# Substitutions in a minibinder against a DUF6993 domain-containing protein

The target was a DUF6993 domain-containing protein: MAFVPGGTAQQNLPIFAQTVASVWSGPDQVHGRAYIDALVADGFSKADMQVTNDETTIGRAVESLQFSVRLGDECLIGQVGPTIASPVTEVAPGLVSGGCLIGQTRPINW

The starting binder was: DIHTSKKITRLLARLEKNIYIAQDKIGKGEKADPIDLLALQKAYANLDYILPNPKTVSAKKTQKAIAVAEKLLAKVEQ

Backbone model:
Amino acid sequence: MAFVPGGTAQQNLPIFAQTVASVWSGPDQVHGRAYIDALVADGFSKADMQVTNDETTIGRAVESLQFSVRLGDECLIGQVGPTIASPVTEVAPGLVSGGCLIGQTRPINW
Amino acid sequence: DIHTSKKITRLLARLEKNIYIAQDKIGKGEKADPIDLLALQKAYANLDYILPNPKTVSAKKTQKAIAVAEKLLAKVEQ
């Protein structure tokens, strides 16, 4: 599968899901940066992404993390975690406020 | 209509509250159902889209989005 430049969230869902599954199968299952970097390598824009924290307040891996890419007025959203049998990837509408996810997200400053 | 818009506004507030509750649990290392958090985010996005665009979404689709949100909230607010 390949990134579809100018494509919809639905058109890009296959490559998004493939990339998420690939990172999930490796050593960085609950490392949000790995998902962001892999999606950037596909051609998705980092500026349109969100990701949640990797670790709890005491430095342990979180039970789950979410990440997203906004494509126009639509979003690709992923969720992974150490107790989740397989990654979840979905299409959703973009938020009126911008982005894809409400609540606490982590700065993408790398 | 105005009654539907008010219901959606209240549901958005409840959905937002429960998203923050789930995120707080995850940040503290407490058990939270990760499937519920993703479902909450998606339910929020669907209703958030409908509220300013009432003419672009059919009444049937609007009522479905409301029903999904209500079922999810009933589960997570137990």

All structures and binding outcomes described here were computed rather than measured.

## Phenylalanine in place of Gln41, threonine in place of Asp48

Both positions lay on the binder's second helix. Gln41 rested on target Leu101 and hydrogen-bonded to the Ile102 backbone, while Asp48 touched target Val96 and bonded to its backbone. The predicted verdict was an equivalent binder, so the starting design remained the parent sequence.

Phe41 spread across target Gln66, Leu101 and Ile102, and Thr48 only grazed target Leu95 and Val96. Aromatic packing may have offset the two lost hydrogen bonds, though the substitutions could not be judged separately.

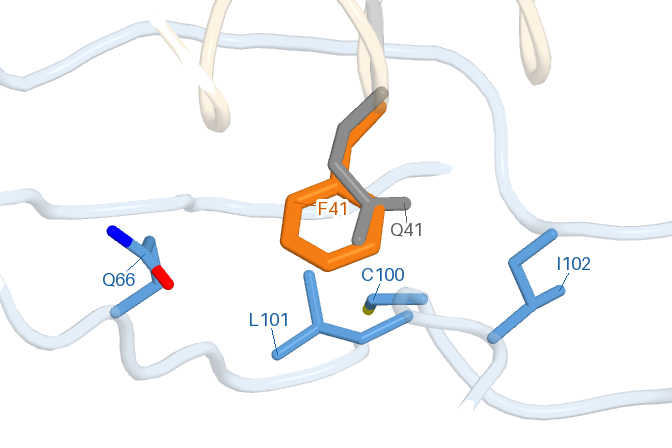
Phenylalanine (orange) in place of binder Gln41 (gray), with target Gln66, Cys100, Leu101 and Ile102 in blue. Dashes in these pictures mark polar contacts in a single prediction; the discussion ignores those that don't recur across predictions.

## Histidine in place of Gln23

From the binder's first helix, Gln23 hydrogen-bonded to the target backbone at Ile102 and Gln104 and lay against Gly103. The mutant's modelled interaction kept roughly the strength of the parent sequence, which was retained.

His23 bonded to target Ile102 and leaned on Gly103 and Gln104. Its ring, also a hydrogen-bond donor, apparently stood in adequately for the amide.

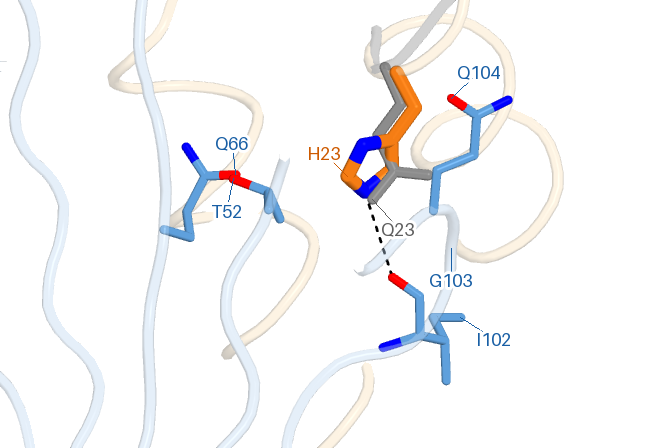
Histidine in place of binder Gln23, with target Ile102, Gly103 and Gln104.

## Leucine in place of Gly29, valine in place of Gln41

Gly29, in a binder loop, brushed target Thr56, while Gln41 engaged target Leu101 and Ile102. Predicted binding worsened greatly, and the pair was dropped.

Leu29 reached target Thr56 and Arg60, Val41 made only glancing contacts, and binder Gln23 lost its bond to target Ile102. Glycine permits backbone angles that leucine disfavors, so loop strain was plausible, but this mutant alone could not assign blame.

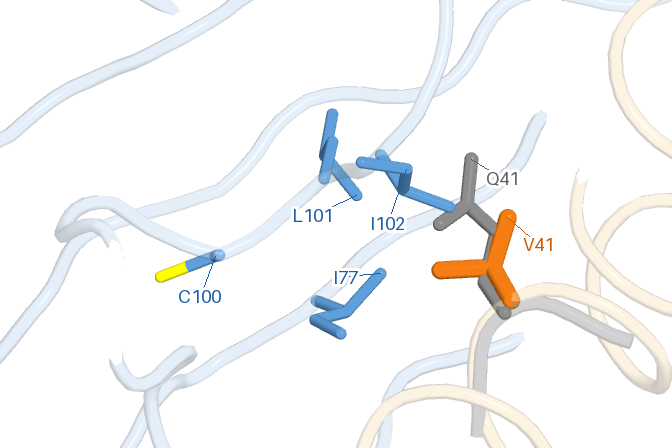
Valine in place of binder Gln41, with target Ile77, Cys100, Leu101 and Ile102.

## Lysine in place of Tyr44

Tyr44, on the binder's second helix, covered target Leu95 and Ile102. With lysine there, the prediction was that binding would be severely compromised, and tyrosine stayed.

Lys44 kept only target Ile102 of that pair. A slender, charged chain was probably a poor replacement for a ring spanning two hydrophobic residues.

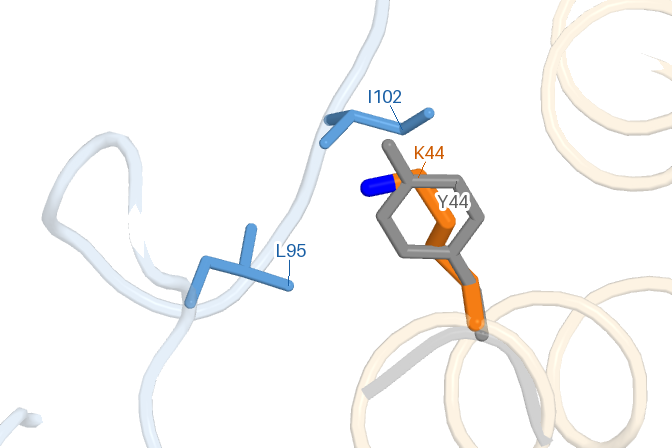
Lysine in place of binder Tyr44, with target Leu95 and Ile102.

## Lysine in place of Leu37, alanine in place of Lys42

On the same binder helix, Leu37 touched target Gln66 and Lys42 formed a salt bridge with target Glu90. The computed verdict was a badly impaired binder, and neither substitution was kept.

Lys37 still met target Gln66, but Ala42 scarcely reached target Glu90. The missing salt bridge was the likelier cause, although the new charge at position 37 could have contributed.

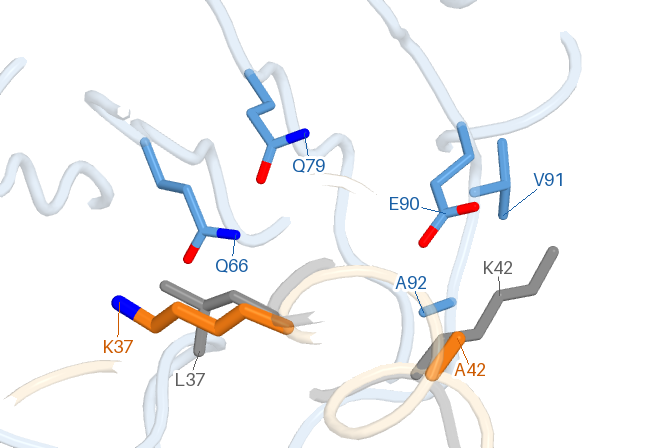
Lysine and alanine in place of binder Leu37 and Lys42, with target Gln66, Gln79 and Glu90.

## Valine in place of Gln41

This time binder Gln41, with its contact to target Leu101 and bond to Ile102, was replaced alone. The predicted interaction gained strength, and the mutant became the parent sequence.

Val41 merely skimmed target Gln66, Ile77 and Leu101. Binder Gln23 traded its bond to target Ile102 for packing against Gln104, and binder Lys42 settled against target Glu90. These contacts did not clearly explain the gain; perhaps a small nonpolar group suited the largely hydrophobic surroundings. The result also implicated Leu29 in the earlier double mutant's decline.

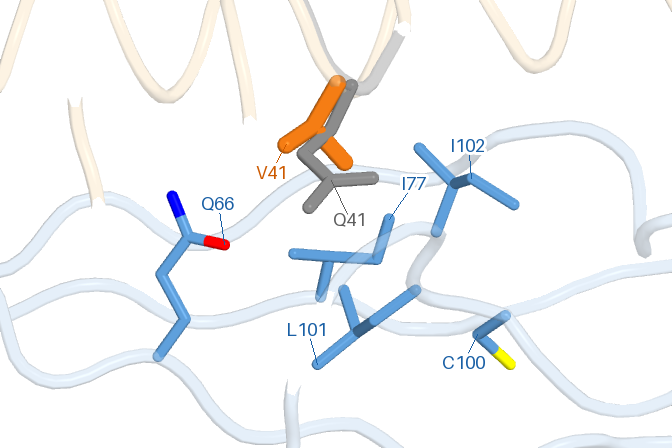
Valine in place of binder Gln41, with target Gln66, Ile77 and Leu101.

## Arginine in place of Lys42

Binder Lys42 now both lay against target Glu90 and paired with its charge. Modelled binding improved, and arginine joined the parent sequence.

Arg42 preserved the salt bridge, and binder Leu38 gained contact with target Glu90. The flat guanidinium group may have met the carboxylate with better geometry than lysine's amine.

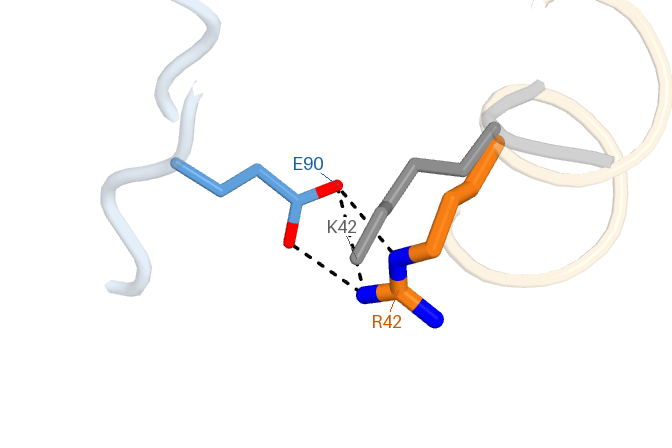
Arginine in place of binder Lys42, with target Glu90.

## Glutamine in place of Val41

This reversion removed binder Val41 and its faint contacts with target Gln66, Ile77 and Leu101. Were glutamine restored, binding was expected to suffer, so valine remained.

Gln41 packed against target Leu101 and Ile102, and both it and binder Gln23 recovered their bonds to the Ile102 backbone. Those bonds possibly failed to repay the cost of stripping water from the amides.

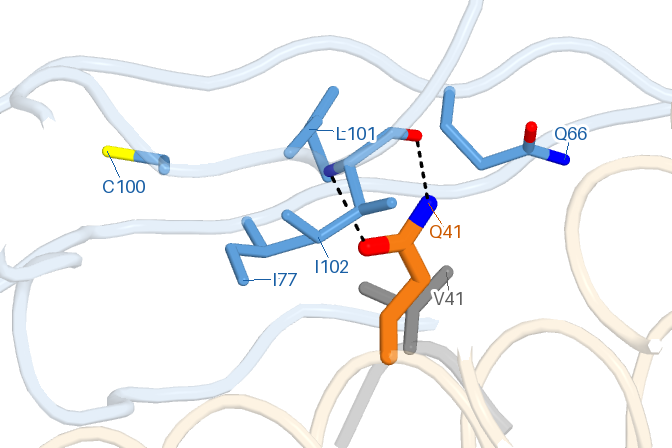
Glutamine in place of binder Val41, with target Ile77, Leu101 and Ile102.

## Phenylalanine in place of Tyr49

Tyr49, farther along the binder's second helix, sat against target Pro93. The prediction was an equivalent binder, leaving the parent sequence unchanged.

Phe49 made the same contact, suggesting that the ring did the work against proline and the hydroxyl added little.

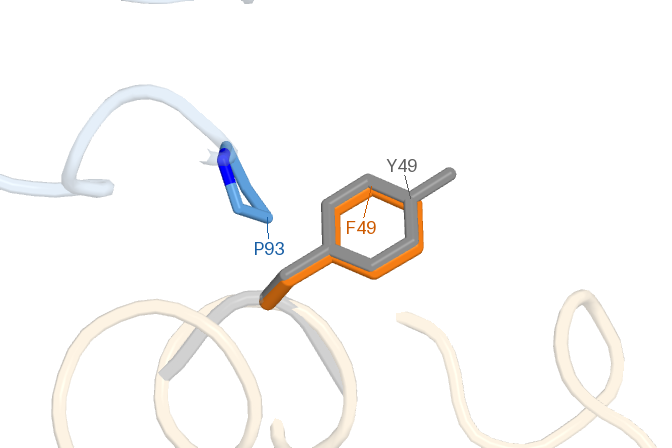
Phenylalanine in place of binder Tyr49, with target Pro93.

## Phenylalanine in place of Tyr49, alanine in place of Pro52

Binder Tyr49 touched target Pro93, and Pro52, a helical turn later, touched target Val96. The computed interaction grew stronger than that of the parent sequence, and both substitutions were carried forward.

Phe49 stayed on target Pro93, while Ala52 hardly reached target Val96. Since phenylalanine alone had been neutral, alanine appeared responsible, at least alongside Phe49. No new contact explained this, but removing a proline may have relaxed the helix.

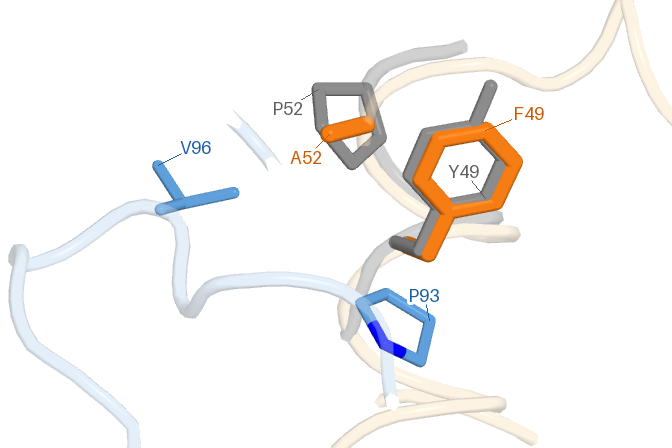
Phenylalanine and alanine in place of binder Tyr49 and Pro52, with target Pro93 and Val96.

## Tryptophan in place of Asp48

Binder Asp48 still lay against target Val96 and bonded to its backbone. Predicted binding worsened sharply, and aspartate was retained.

The mutant could not be placed reliably on the target, so its contacts were unknown. Threonine had been tolerated here alongside Phe41, which made tryptophan's bulk a likelier problem than the lost bond alone.

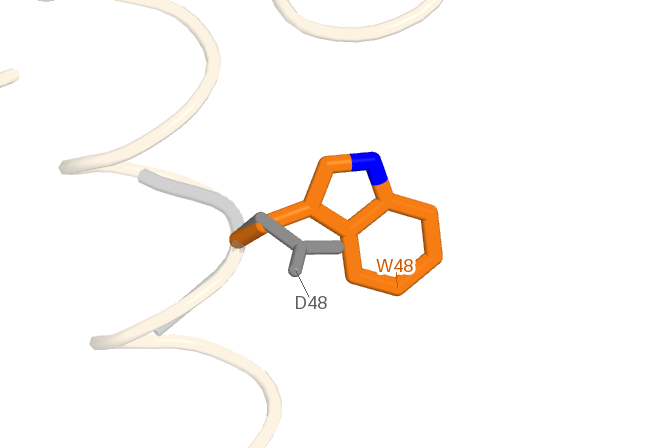
Tryptophan in place of binder Asp48, with the old binder laid onto the new pose.

## Glycine in place of Arg42

Binder Arg42 supplied the salt bridge to target Glu90. With glycine there, binding would probably be much weaker, according to the prediction, and the mutant was set aside.

Gly42 had no consistent contact with the target. The loss of the charge pair probably mattered, as in the mutant containing Ala42, and glycine may also have loosened the helix.

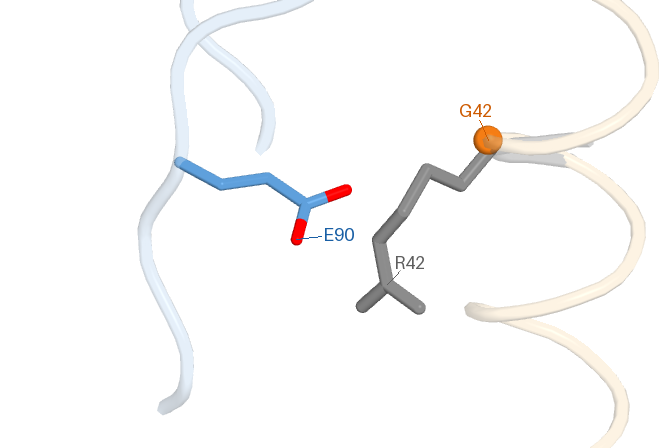
Glycine in place of binder Arg42, with target Glu90.

## Lysine in place of Arg42

Here binder Arg42, the partner of target Glu90, reverted to its starting identity. The modelled verdict was an impaired binder, so arginine stayed.

Lys42 maintained the salt bridge, but binder Leu38 lost its contact with target Glu90. This mirrored the earlier gain and suggested that arginine's shape counted as well as its charge.

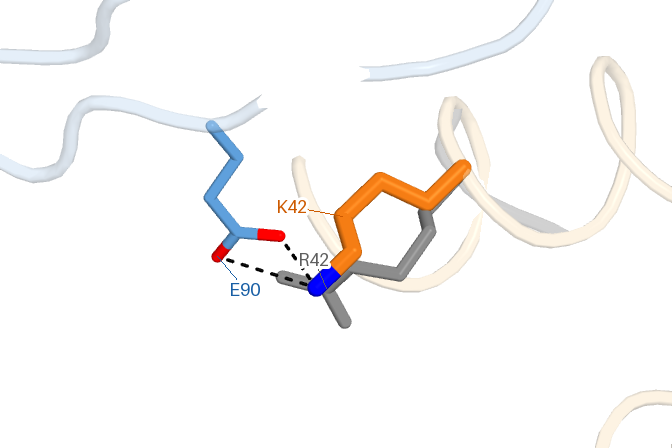
Lysine in place of binder Arg42, with target Glu90.

## Glutamine in place of Glu16, phenylalanine in place of Asp48

Glu16, on the binder's first helix, leaned on target Ile102, while Asp48 held target Val96. The predicted interaction lost much of its strength against the parent sequence, and both substitutions were discarded.

No dependable arrangement of the complex emerged. A second aromatic residue at position 48 recalled the tryptophan result, though a contribution from Gln16 could not be excluded.

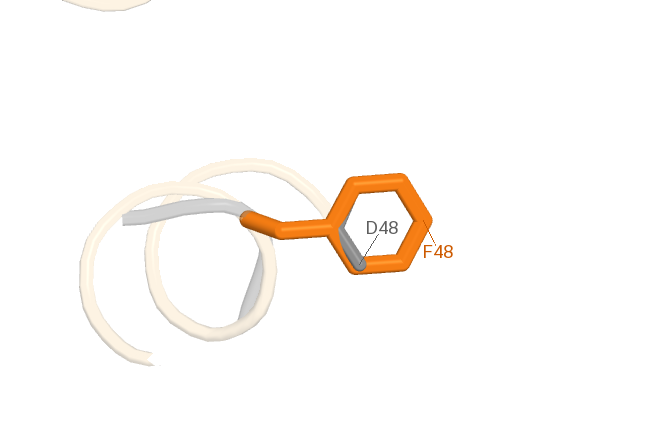
Phenylalanine in place of binder Asp48, with the old binder superposed on the new pose.

## Arginine in place of Glu30

Glu30, in the binder's loop, made only marginal contact with target Glu63. Computed binding worsened drastically, and the parent sequence stood.

Arg30 found no stable partner, and the binder sat differently on the target. A positive charge near a glutamate might have seemed attractive, and the local contacts did not explain the loss.

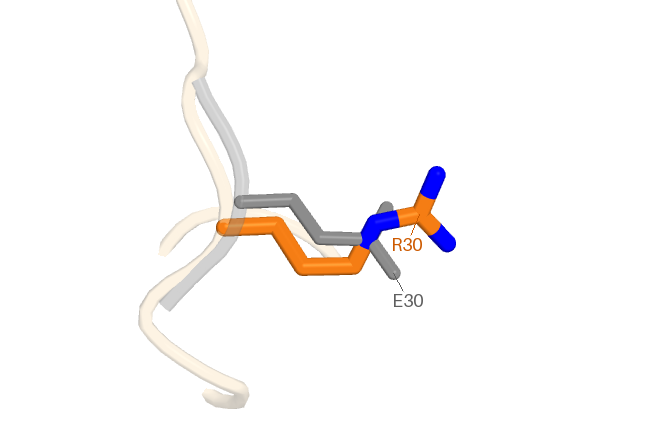
Arginine in place of binder Glu30, with the old binder overlaid on the new pose.

## Proline in place of Leu38, leucine in place of Tyr44

On the binder's second helix, Leu38 nestled against target Gln79, Val88 and Glu90, and Tyr44 spanned target Leu95 and Ile102. With both replaced, binding was expected to be heavily compromised, and neither change was adopted.

The binder's placement was too uncertain to read contacts. Proline probably disrupted the helix, and leucine may have covered less than tyrosine, but the effects were inseparable.

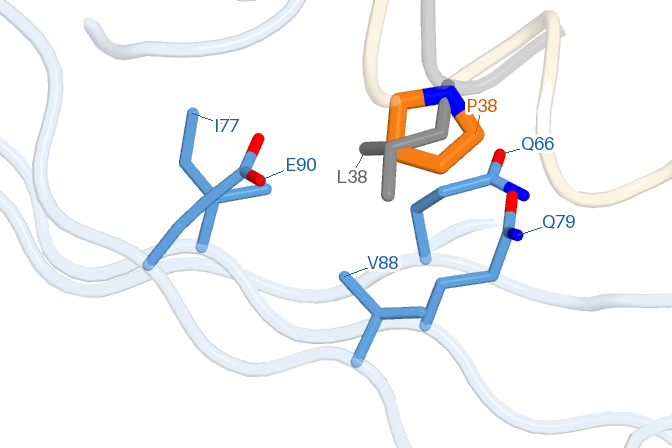
Proline in place of binder Leu38, with target Gln79, Val88 and Glu90.

## The final design and what the target favored

The best design carried Val41, Arg42, Phe49 and Ala52. Its interface was confidently modelled, and its predicted binding far exceeded that of the starting binder.

Its sequence was: DIHTSKKITRLLARLEKNIYIAQDKIGKGEKADPIDLLALVRAYANLDFILANPKTVSAKKTQKAIAVAEKLLAKVEQ

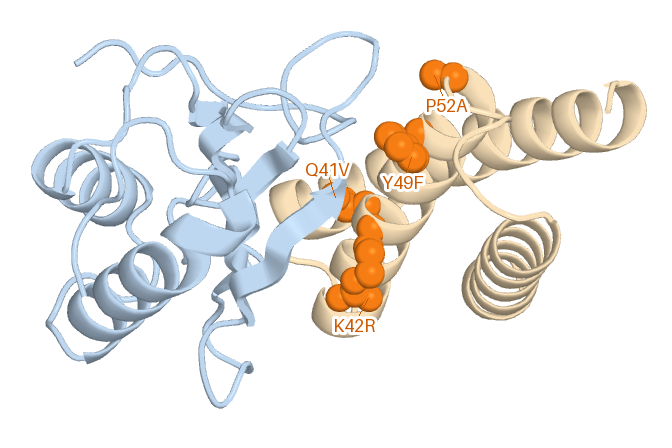
The final complex, with the target pale blue, the binder pale orange and the substituted side chains as orange spheres.

The predictions favored a second helix with a positive residue at binder position 42, preferably arginine, facing target Glu90. They also favored nonpolar packing around it: binder Leu38 against target Gln79 and Val88, Tyr44 across target Leu95 and Ile102, and either tyrosine or phenylalanine at position 49 on target Pro93. Compact Asp48 suited the target backbone at Val96. Valine at binder position 41 and alanine at 52 were preferred despite touching the target less.

On the first helix, binder Glu16, Ile19, Tyr20 and Gln23 lined the target loop from Ile102 to Gln104, with glutamine or histidine able to supply backbone hydrogen bonding at position 23. Binder Ile26, Gly27 and Pro34 also made contacts but were never varied.

The predictions disfavored removing the charge at binder position 42, lysine at 44, bulky aromatics at 48 and arginine at 30. On evidence from double mutants, leucine at 29 and, less certainly, proline at 38 were also best avoided.